# A nanobody against ferrous iron transport protein A

A phenylalanine in the N-terminal loop of bacterial ferrous iron transport protein A was the most distinctive residue of this site, lying within a cluster of side chains from the starting nanobody. Every structure and outcome described here was predicted by computation, and none was measured in the laboratory.

Target sequence: MEFGANSPKPLTTFRSGDEIEIVRIPGCGMRKRLADLGITAGACIKVLRSDFSGPVLILVKCVRLAIGRGIASKIICRETSECQLQQQKDENCPA

Starting nanobody: QVQLVESGGGSVQAGGSLRLSCAASGRTFSLLSMAWFRQAPGKERENVAVIYPLSDYTYYAESVKGRFTISRDNAKNTVYLQMNSLKPEDTAVYYCAARYQNSGSSRRGSYTTYWGQGTQVTVSS

Structure prediction before any mutation:
């Protein structure tokens, strides 16, 4: 039984291998800093590793980033089949 | 291990209010996503509301938006569901549920959801 159904939820609730779309990031300062890393509303990311107590490792635009859990808990995301299609394109990124 | 105990259920007239409480055991309450589910007779259990740790981000089912409010008190290890403007359609057994934010190896793998015993809410017209 899934919490929140298909609704948006914090990045920290997703698991390794999940493909997600960023829905919103609160606060102008956080949005600006994350935007410089490609982390913006509408962006597709892949969760590479997420443990319940440590940083969340993600892949965004071919870059691996570690996001602290305090920040990650404020980034609201949803699963999307569009990221499945975009990930097929992203597998052509240089290793 | 997490144990959950609901309270606050009962009977109320349509338009009335109730507040459900769910006391959780353990020192890891602050790491838990907490949810309320409900199940009417002959229906599948449905998610009513979720509150996520650290962000206070919340989810509500469309049928309850604007009427129900989920909240948590980390000092008391308790989650609440304030139910206002109750309708006969809200009659159900309400269950408290908890899950660590990330407790599995994949999104389709198994993970542990902790359930309370349920509390009956009856709304009469």
């Amino acid at each position: 039984m899934e919490f929140g159904a298909n609704s948006p939820k914090p990045l920290t609730t997703f698991r390794s291998g999940d493909e997600i779309e960023i829905v919103r990031i609160p606060g102008c300062g956080m949005r600006k800093r994350l935007a410089d890393l490609g982390i913006t509303a509408g962006a597709c990311i892949k969760v590479l590793r997420s443990d319940f107590s440590g940083p969340v490792l993600i892949l965004v635009k071919c870059v691996r980033l570690a996001i602290g859990r305090g920040i990650a808990s404020k980034i609201i995301c949803r699963e999307t089949s569009e990221c499945q299609l975009q990930q097929q394109k992203d597998e052509n990124c240089p290793a | 291990q997490v144990q959950l105990v609901e309270s606050g259920g009962g009977s109320v007239q349509a338009g009335g209010s109730l507040r459900l409480s769910c006391a959780a055991s353990g020192r890891t309450f602050s790491l838990l996503s907490m949810a309320w589910f409900r199940q009417a007779p002959g229906k599948e259990r449905e998610n009513v509301a979720v509150i996520y740790p650290l962000s206070d981000y919340t989810y509500y089912a469309e049928s309850v938006k604007g009427r129900f409010t989920i909240s948590r008190d980390n000092a008391k290890n308790t989650v609440y569901l304030q139910m206002n403007s109750l309708k006969p359609e809200d009659t159900a057994v309400y269950y408290c549920a908890a899950r660590y934010q990330n407790s599995g190896s994949s999104r389709r793998g198994s993970y542990t959801t902790y359930w309370g015993q349920g509390t009956q809410v009856t709304v009469s017209s």

Numbering runs sequentially along each chain, without an antibody scheme, and residues belong to the binder unless marked as the target's. The phenylalanine, target F3, met S33 and A35 of CDR1, framework F37, V50 of CDR2, and A97, R99 and T113 of CDR3. Each variant was made from the best design so far, and its swaps were carried forward only if it improved on that design.

## CDR3 at target E2 and R15

The first variant carried R99V. The arginine had rested against target F3 and formed a salt bridge with target E2. This was a far poorer predicted binder than the starting design, and it could not be placed reliably on the target. A short, branched valine probably lacked the reach and polar tip of arginine.

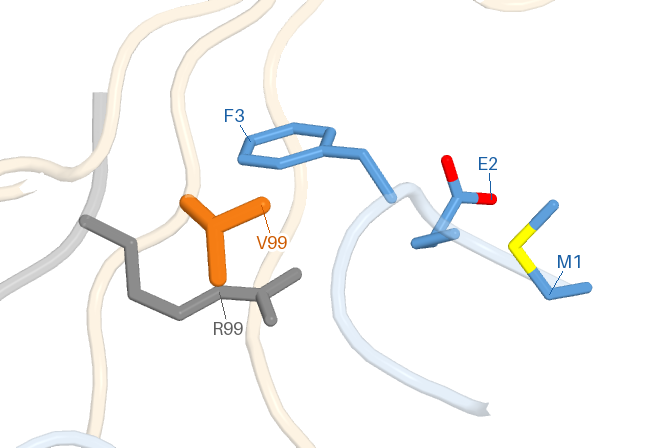
R99V is shown near target M1, E2 and F3, with the old side chain gray, the new one orange and target residues blue. Here and below, any dashes link polar atoms that lie close in one sampled model; a bond that most other predictions lack is treated as absent in the text.

Q101E and R107S came together in CDR3. Q101 had lain against target T12 and T13 and hydrogen-bonded to target T12 and R69, while R107 only grazed target R15. The pair made a better predicted binder, and both swaps were kept. E101 retained just the contact with target T13, but the S107 backbone and Y111 gained hydrogen bonds to target R15. Less positive charge may have suited this arginine-bearing surface, though neither swap could be credited alone.

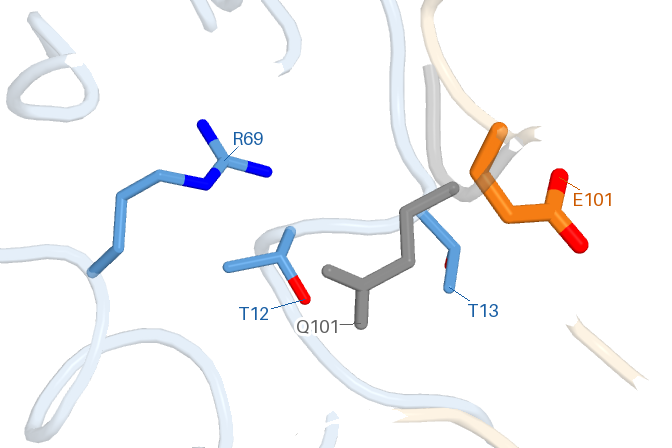
Q101E is shown with target T12, T13 and R69.

## CDR1, CDR2 and the base of CDR3

The next variant combined Y57F with A98Y. In CDR2, Y57 had covered target P8, K9, P10 and I76 and hydrogen-bonded to the target P8 backbone; A98, at the base of CDR3, scarcely reached target F3. The result was a poorer predicted binder. F57 preserved the packing but had no hydroxyl for the hydrogen bond, and Y98 remained marginal to target F3. The lost bond was a plausible cause, but so was the change at position 98.

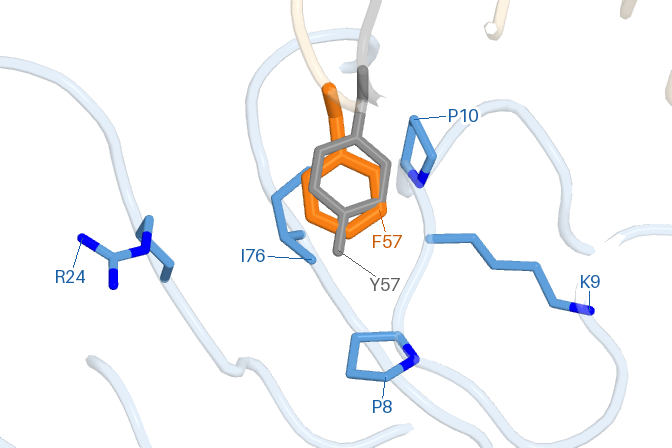
Y57F appears beside target P8, K9, P10, R24 and I76.

S33L and S55Y changed two serines. S33 had bordered target F3, while S55 in CDR2 touched target S73 and K74 and hydrogen-bonded to the backbone of the former. This variant was a much poorer predicted binder, with no dependable binding geometry. Either larger side chain might have crowded a closely fitted spot.

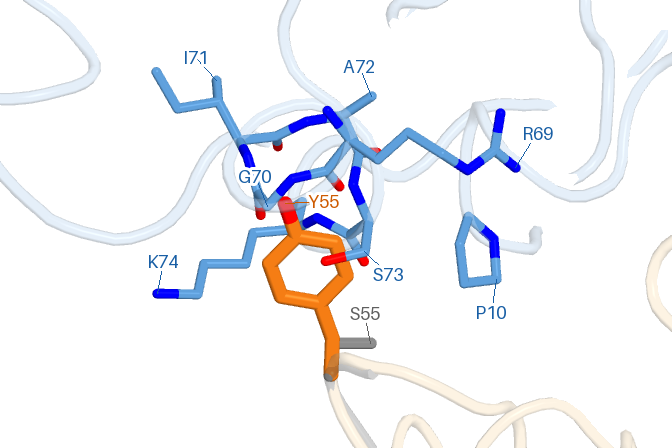
S55Y is laid onto the earlier design's pose, near target R69, S73 and K74.

P53K replaced a CDR2 proline that had only brushed target S73, and it gave a poorer predicted binder. The lysine reached target T13, but the nanobody shifted: Y52 left target P10, and L54 and S55 lost interactions with target S73. New contacts from L31 to target F52 and from E101 to target R15 apparently did not compensate. Proline's rigidity may have helped position CDR2.

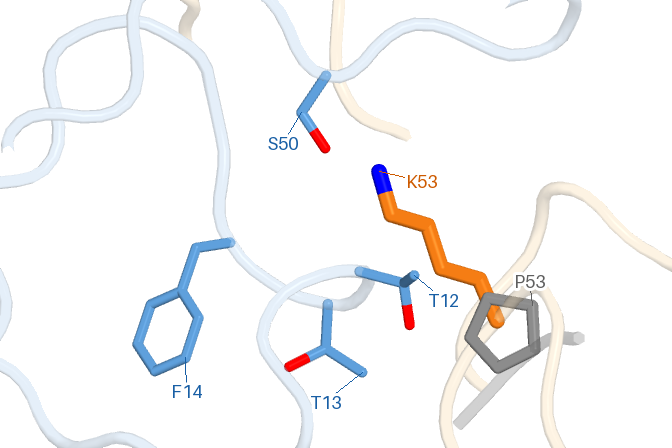
P53K is shown near target T12, T13 and F14, with the old binder laid onto the new pose.

T28S altered a CDR1 residue with no lasting contact to the target. Predicted binding was essentially unchanged, so threonine stayed. Serine made no consistent contact either, which probably explained the indifference. Elsewhere, R99 recovered a salt bridge with target E2 that the best design so far lacked, and N102 lost contact with target D51.

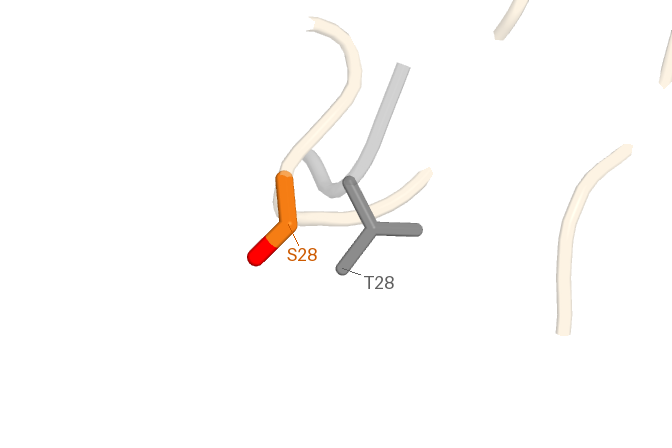
T28S is shown with no target residue close enough to draw.

Y57M was paired with A97M, replacing the ring over target P8, K9, P10 and I76 and the alanine against target F3. A far poorer predicted binder resulted, and its placement was uncertain. Methionine could have been too flexible to stand in for the ring, too large for the space beside target F3, or both.

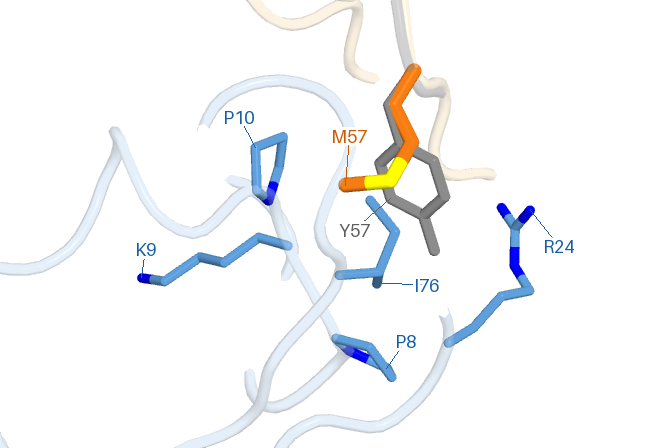
Y57M is overlaid on the earlier design's pose, beside target P8, K9, P10 and I76.

A98V changed only the alanine at the fringe of target F3. The variant was a much poorer predicted binder and had no trustworthy docked arrangement. So faint a contact did not explain this. Size alone was unlikely to, since the variant with tyrosine here had suffered less; branching close to the backbone may have disturbed the base of CDR3.

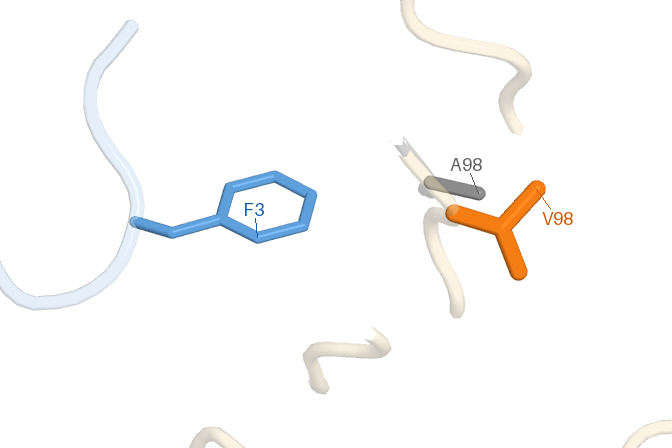
A98V is shown with target F3.

Y57S and R108G involved separate patches. Y57 had spanned target P8 to P10 and target I76, while R108 in CDR3 formed salt bridges with target D18 and E79 and a hydrogen bond to the target G17 backbone. Together they made a far poorer predicted binder, for which no convincing complex emerged. Both swaps removed much of a contacting side chain, so either could have been responsible.

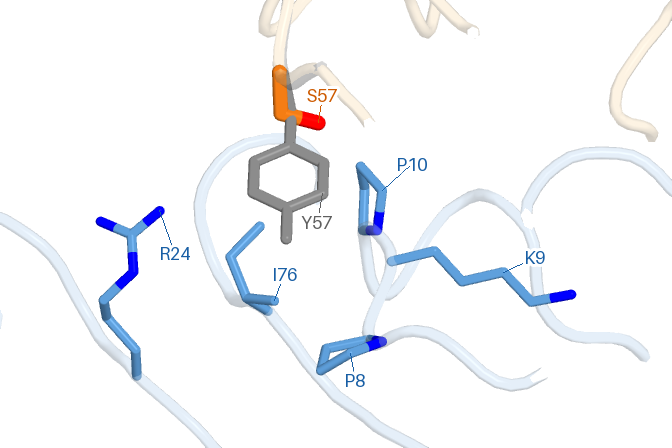
Y57S is laid onto the earlier design's pose, near target P8, P10 and I76.

## The pocket around target F3

R99G removed a side chain that, in the best design so far, lay against target F3 and near the like charge of target K9. This was a much poorer predicted binder, without a reliable pose. Any relief from repulsion was presumably outweighed by lost packing or a looser backbone.

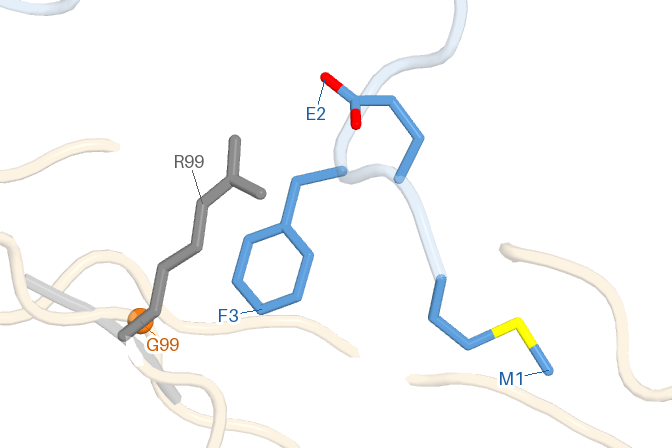
R99G is overlaid on the earlier design's pose, with target M1, E2 and F3.

R99E reversed the charge at that same spot beside target F3 and K9. It too was a far poorer predicted binder, and its contacts could not be assigned. Glutamate might have complemented the target's lysine, but target E2 was also nearby. Alongside valine and glycine, this suggested that arginine's combination of length and positive charge suited the position.

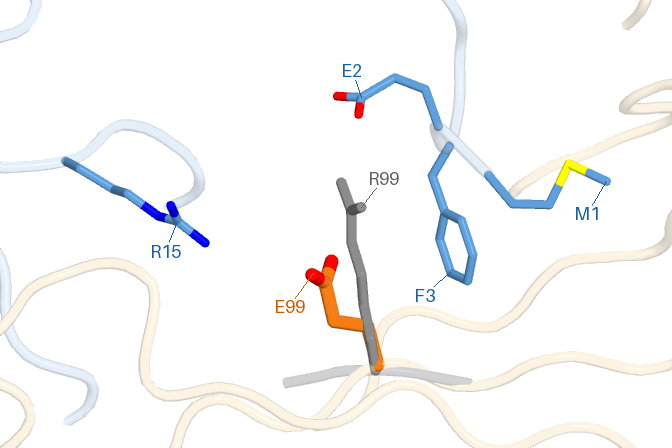
R99E is laid onto the earlier design's pose, with target M1, E2, F3 and R15.

S33T added a methyl group to the CDR1 serine bordering target F3. The variant was a better predicted binder and became the best design so far. T33 still touched target F3, while N102 lost its contact with target D51 and S107 its hydrogen bond to target R15. With no new partner to explain the gain, a snugger fit around the ring was a reasonable inference. Leucine may have overfilled this space, though it had been tried only alongside S55Y.

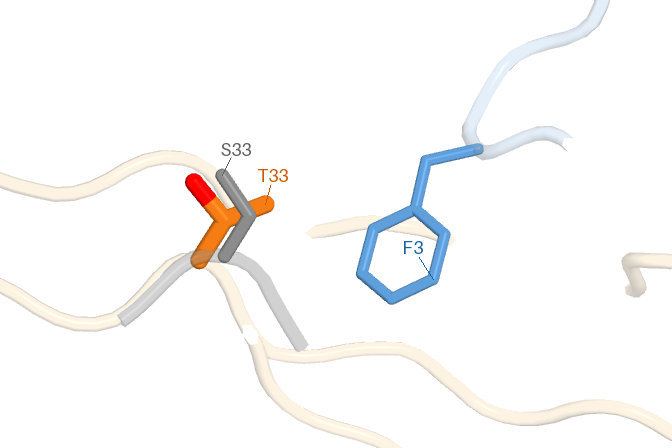
S33T is shown beside target F3.

## Target F52, R15 and R69, and the rim of the pocket

S103G trimmed a CDR3 serine that had hardly touched target F52. It was neither a better nor a poorer predicted binder, and was not kept. Glycine stayed equally peripheral, suggesting that this side chain contributed little.

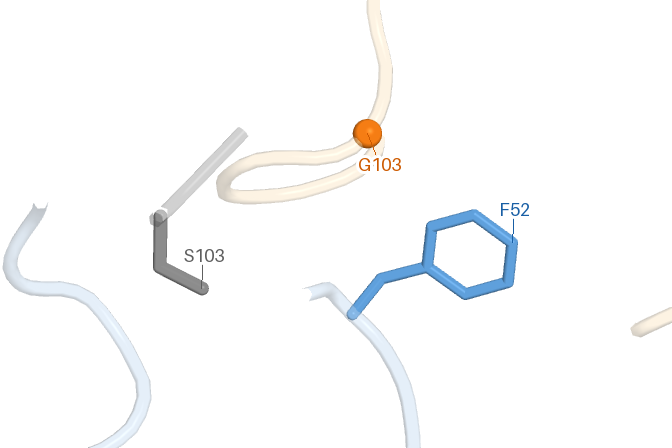
S103G appears near target F52, with the old binder laid onto the new pose.

N102H and T113S both lay in CDR3. N102 by then only skimmed target R15, whereas T113 pressed against target F3. The combination proved a poorer predicted binder. H102 reached target D51 and F52, and R108 gained a salt bridge with target D18, but S113 nearly lost touch with target F3. Removing a methyl group from the pocket may have cost more than the new contacts returned, although the swaps were not separated.

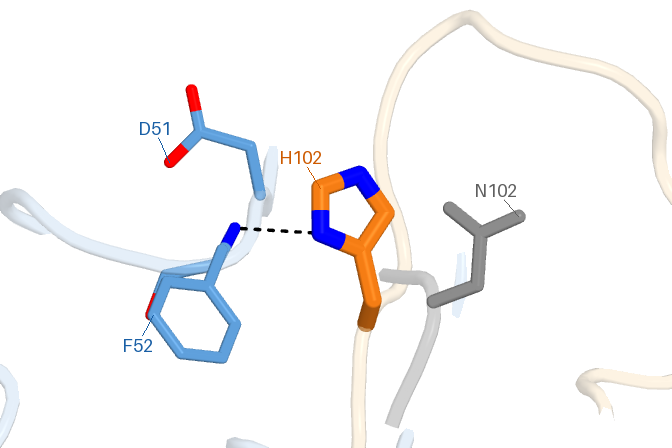
N102H is shown with target D51 and F52.

V50A came with Y111W. V50 had lined the pocket for target F3, and Y111 in CDR3 had both leaned on and hydrogen-bonded to target R15. This was a much poorer predicted binder, with no settled position on the target. Alanine may have left a cavity, or the broader tryptophan, lacking tyrosine's hydroxyl, may have fitted badly against the arginine.

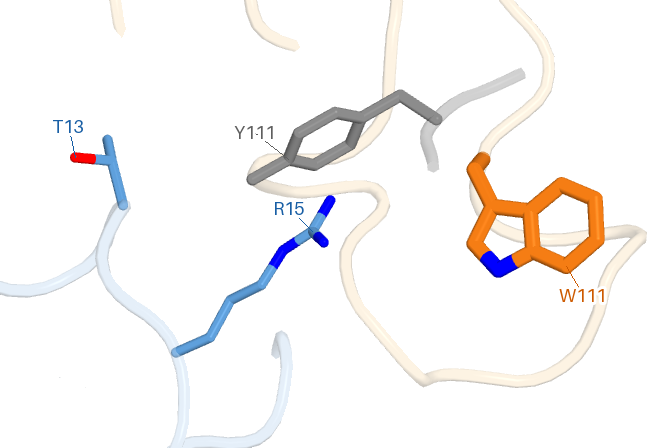
Y111W is overlaid on the earlier design's pose, beside target T13 and R15.

R99Y and G104N replaced the arginine against target F3 and a CDR3 glycine at the edge of target S50 and D51. The outcome was a far poorer predicted binder whose interface could not be modelled with confidence. That matched the other replacements of R99 and hinted that aromatic bulk was no substitute, though losing glycine's flexibility could also have mattered.

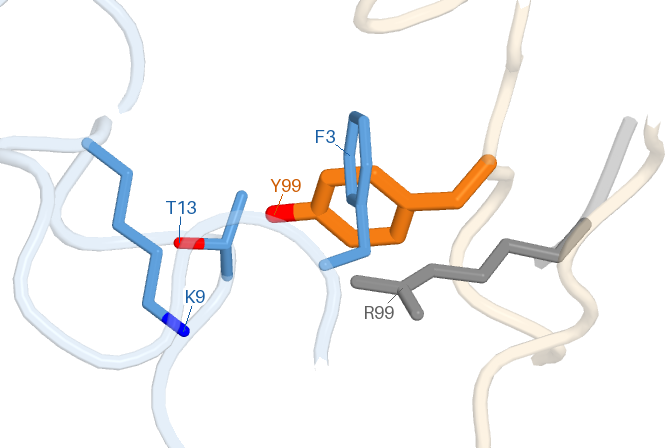
R99Y is shown with target F3, K9 and T13.

A98S added a hydroxyl to the alanine that grazed target F3, and produced a poorer predicted binder. Serine was just as marginal to the ring, while a backbone hydrogen bond to target R15 passed from G109 to S107. As with valine, an indirect effect on the shape of CDR3 seemed possible, but the contacts gave no clear explanation.

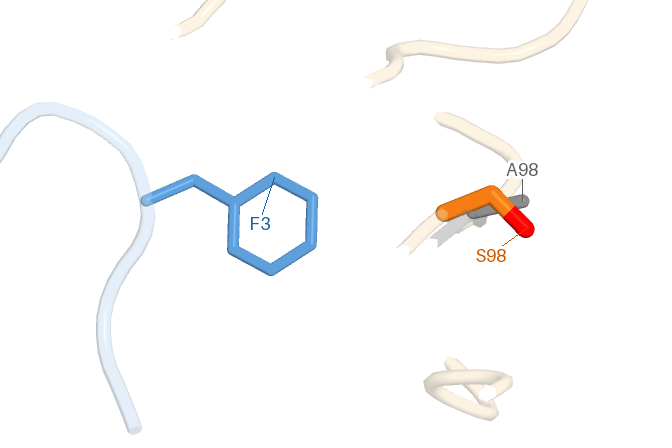
A98S appears beside target F3.

L54E was combined with N102H. In CDR2, L54 had rested on target R69 and S73, both helical residues, while N102 made only glancing contact with target R15. This variant was a better predicted binder, and both swaps were carried forward. E54 formed a salt bridge with target R69. H102 nestled against target S50, D51 and F52 and hydrogen-bonded to the backbones of target T12, S50 and D51. Y100 also reached target F52 and N47 reached target F3, although Y111 lost its hydrogen bond to target R15. Charge pairing and a better-seated CDR3 probably helped, but their shares were unknown, and histidine had not been enough alongside T113S.

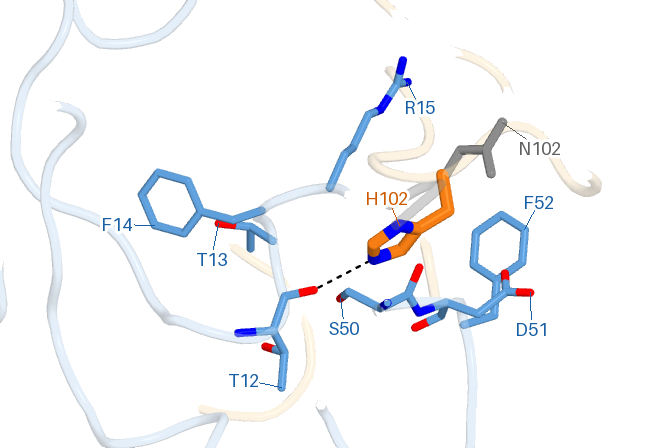
N102H is shown among target T12, R15, S50, D51 and F52.

H102Y exchanged that histidine, with its backbone hydrogen bonds and its packing along target S50 to F52, for a larger ring. The variant was a far poorer predicted binder. Y102 touched only target D51 and made none of those bonds, while Y100 lost target F52 and N47 lost target F3. Histidine's compact ring, whose nitrogens can donate or accept hydrogen bonds, probably fitted where tyrosine could not.

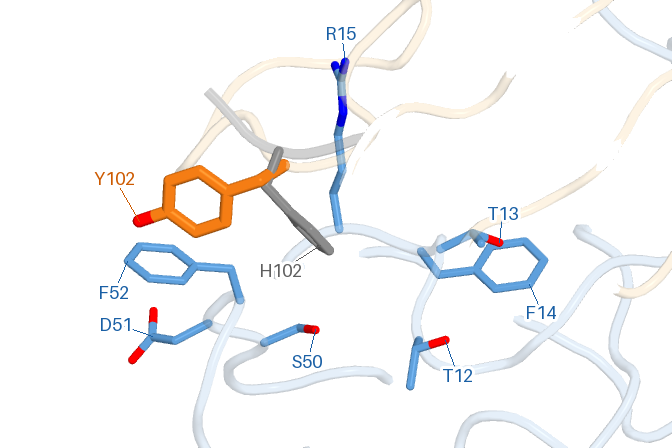
H102Y is shown among target T12, R15, S50, D51 and F52.

## The whole interface

The best design overall carried S33T, L54E, Q101E, N102H and R107S. It was a far better predicted binder than the starting nanobody, with a confidently modelled interface.

Final sequence: QVQLVESGGGSVQAGGSLRLSCAASGRTFSLLTMAWFRQAPGKERENVAVIYPESDYTYYAESVKGRFTISRDNAKNTVYLQMNSLKPEDTAVYYCAARYEHSGSSSRGSYTTYWGQGTQVTVSS

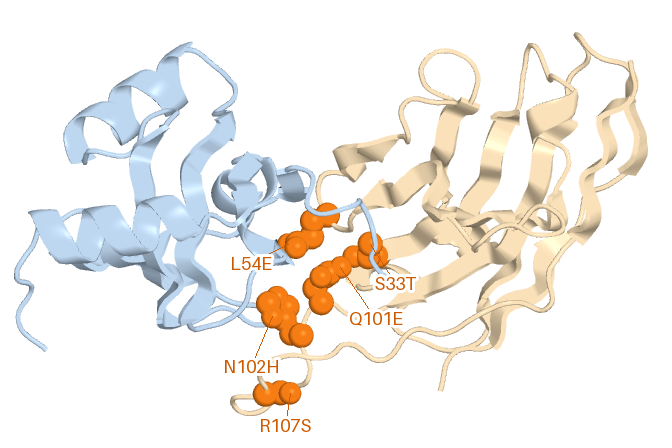
The final complex is shown with the target pale blue, the binder pale orange and side chains that differ from the start as orange spheres.

The predictions favored a closely fitted pocket for target F3, built from T33, A35, F37, N47, V50, A97, R99 and T113. Threonine suited position 33, position 99 called for its long, charged arginine despite nearby target K9, and position 98 did best as alanine.

Around that pocket, they favored a tyrosine at 57 over target P10 and I76, a proline at 53, and a compact, hydrogen-bonding histidine at 102 against the target S50 to F52 loop. An acid at 54 facing target R69, and a less positive CDR3 that kept Y111 beside target R15, also featured in the better designs, though these preferences, like that at 57, rested on paired swaps. The changes to avoid, by these predictions, were replacing R99 or A98, enlarging H102 to tyrosine and, less certainly, removing the ring at 57 or hollowing out or overfilling the pocket for target F3.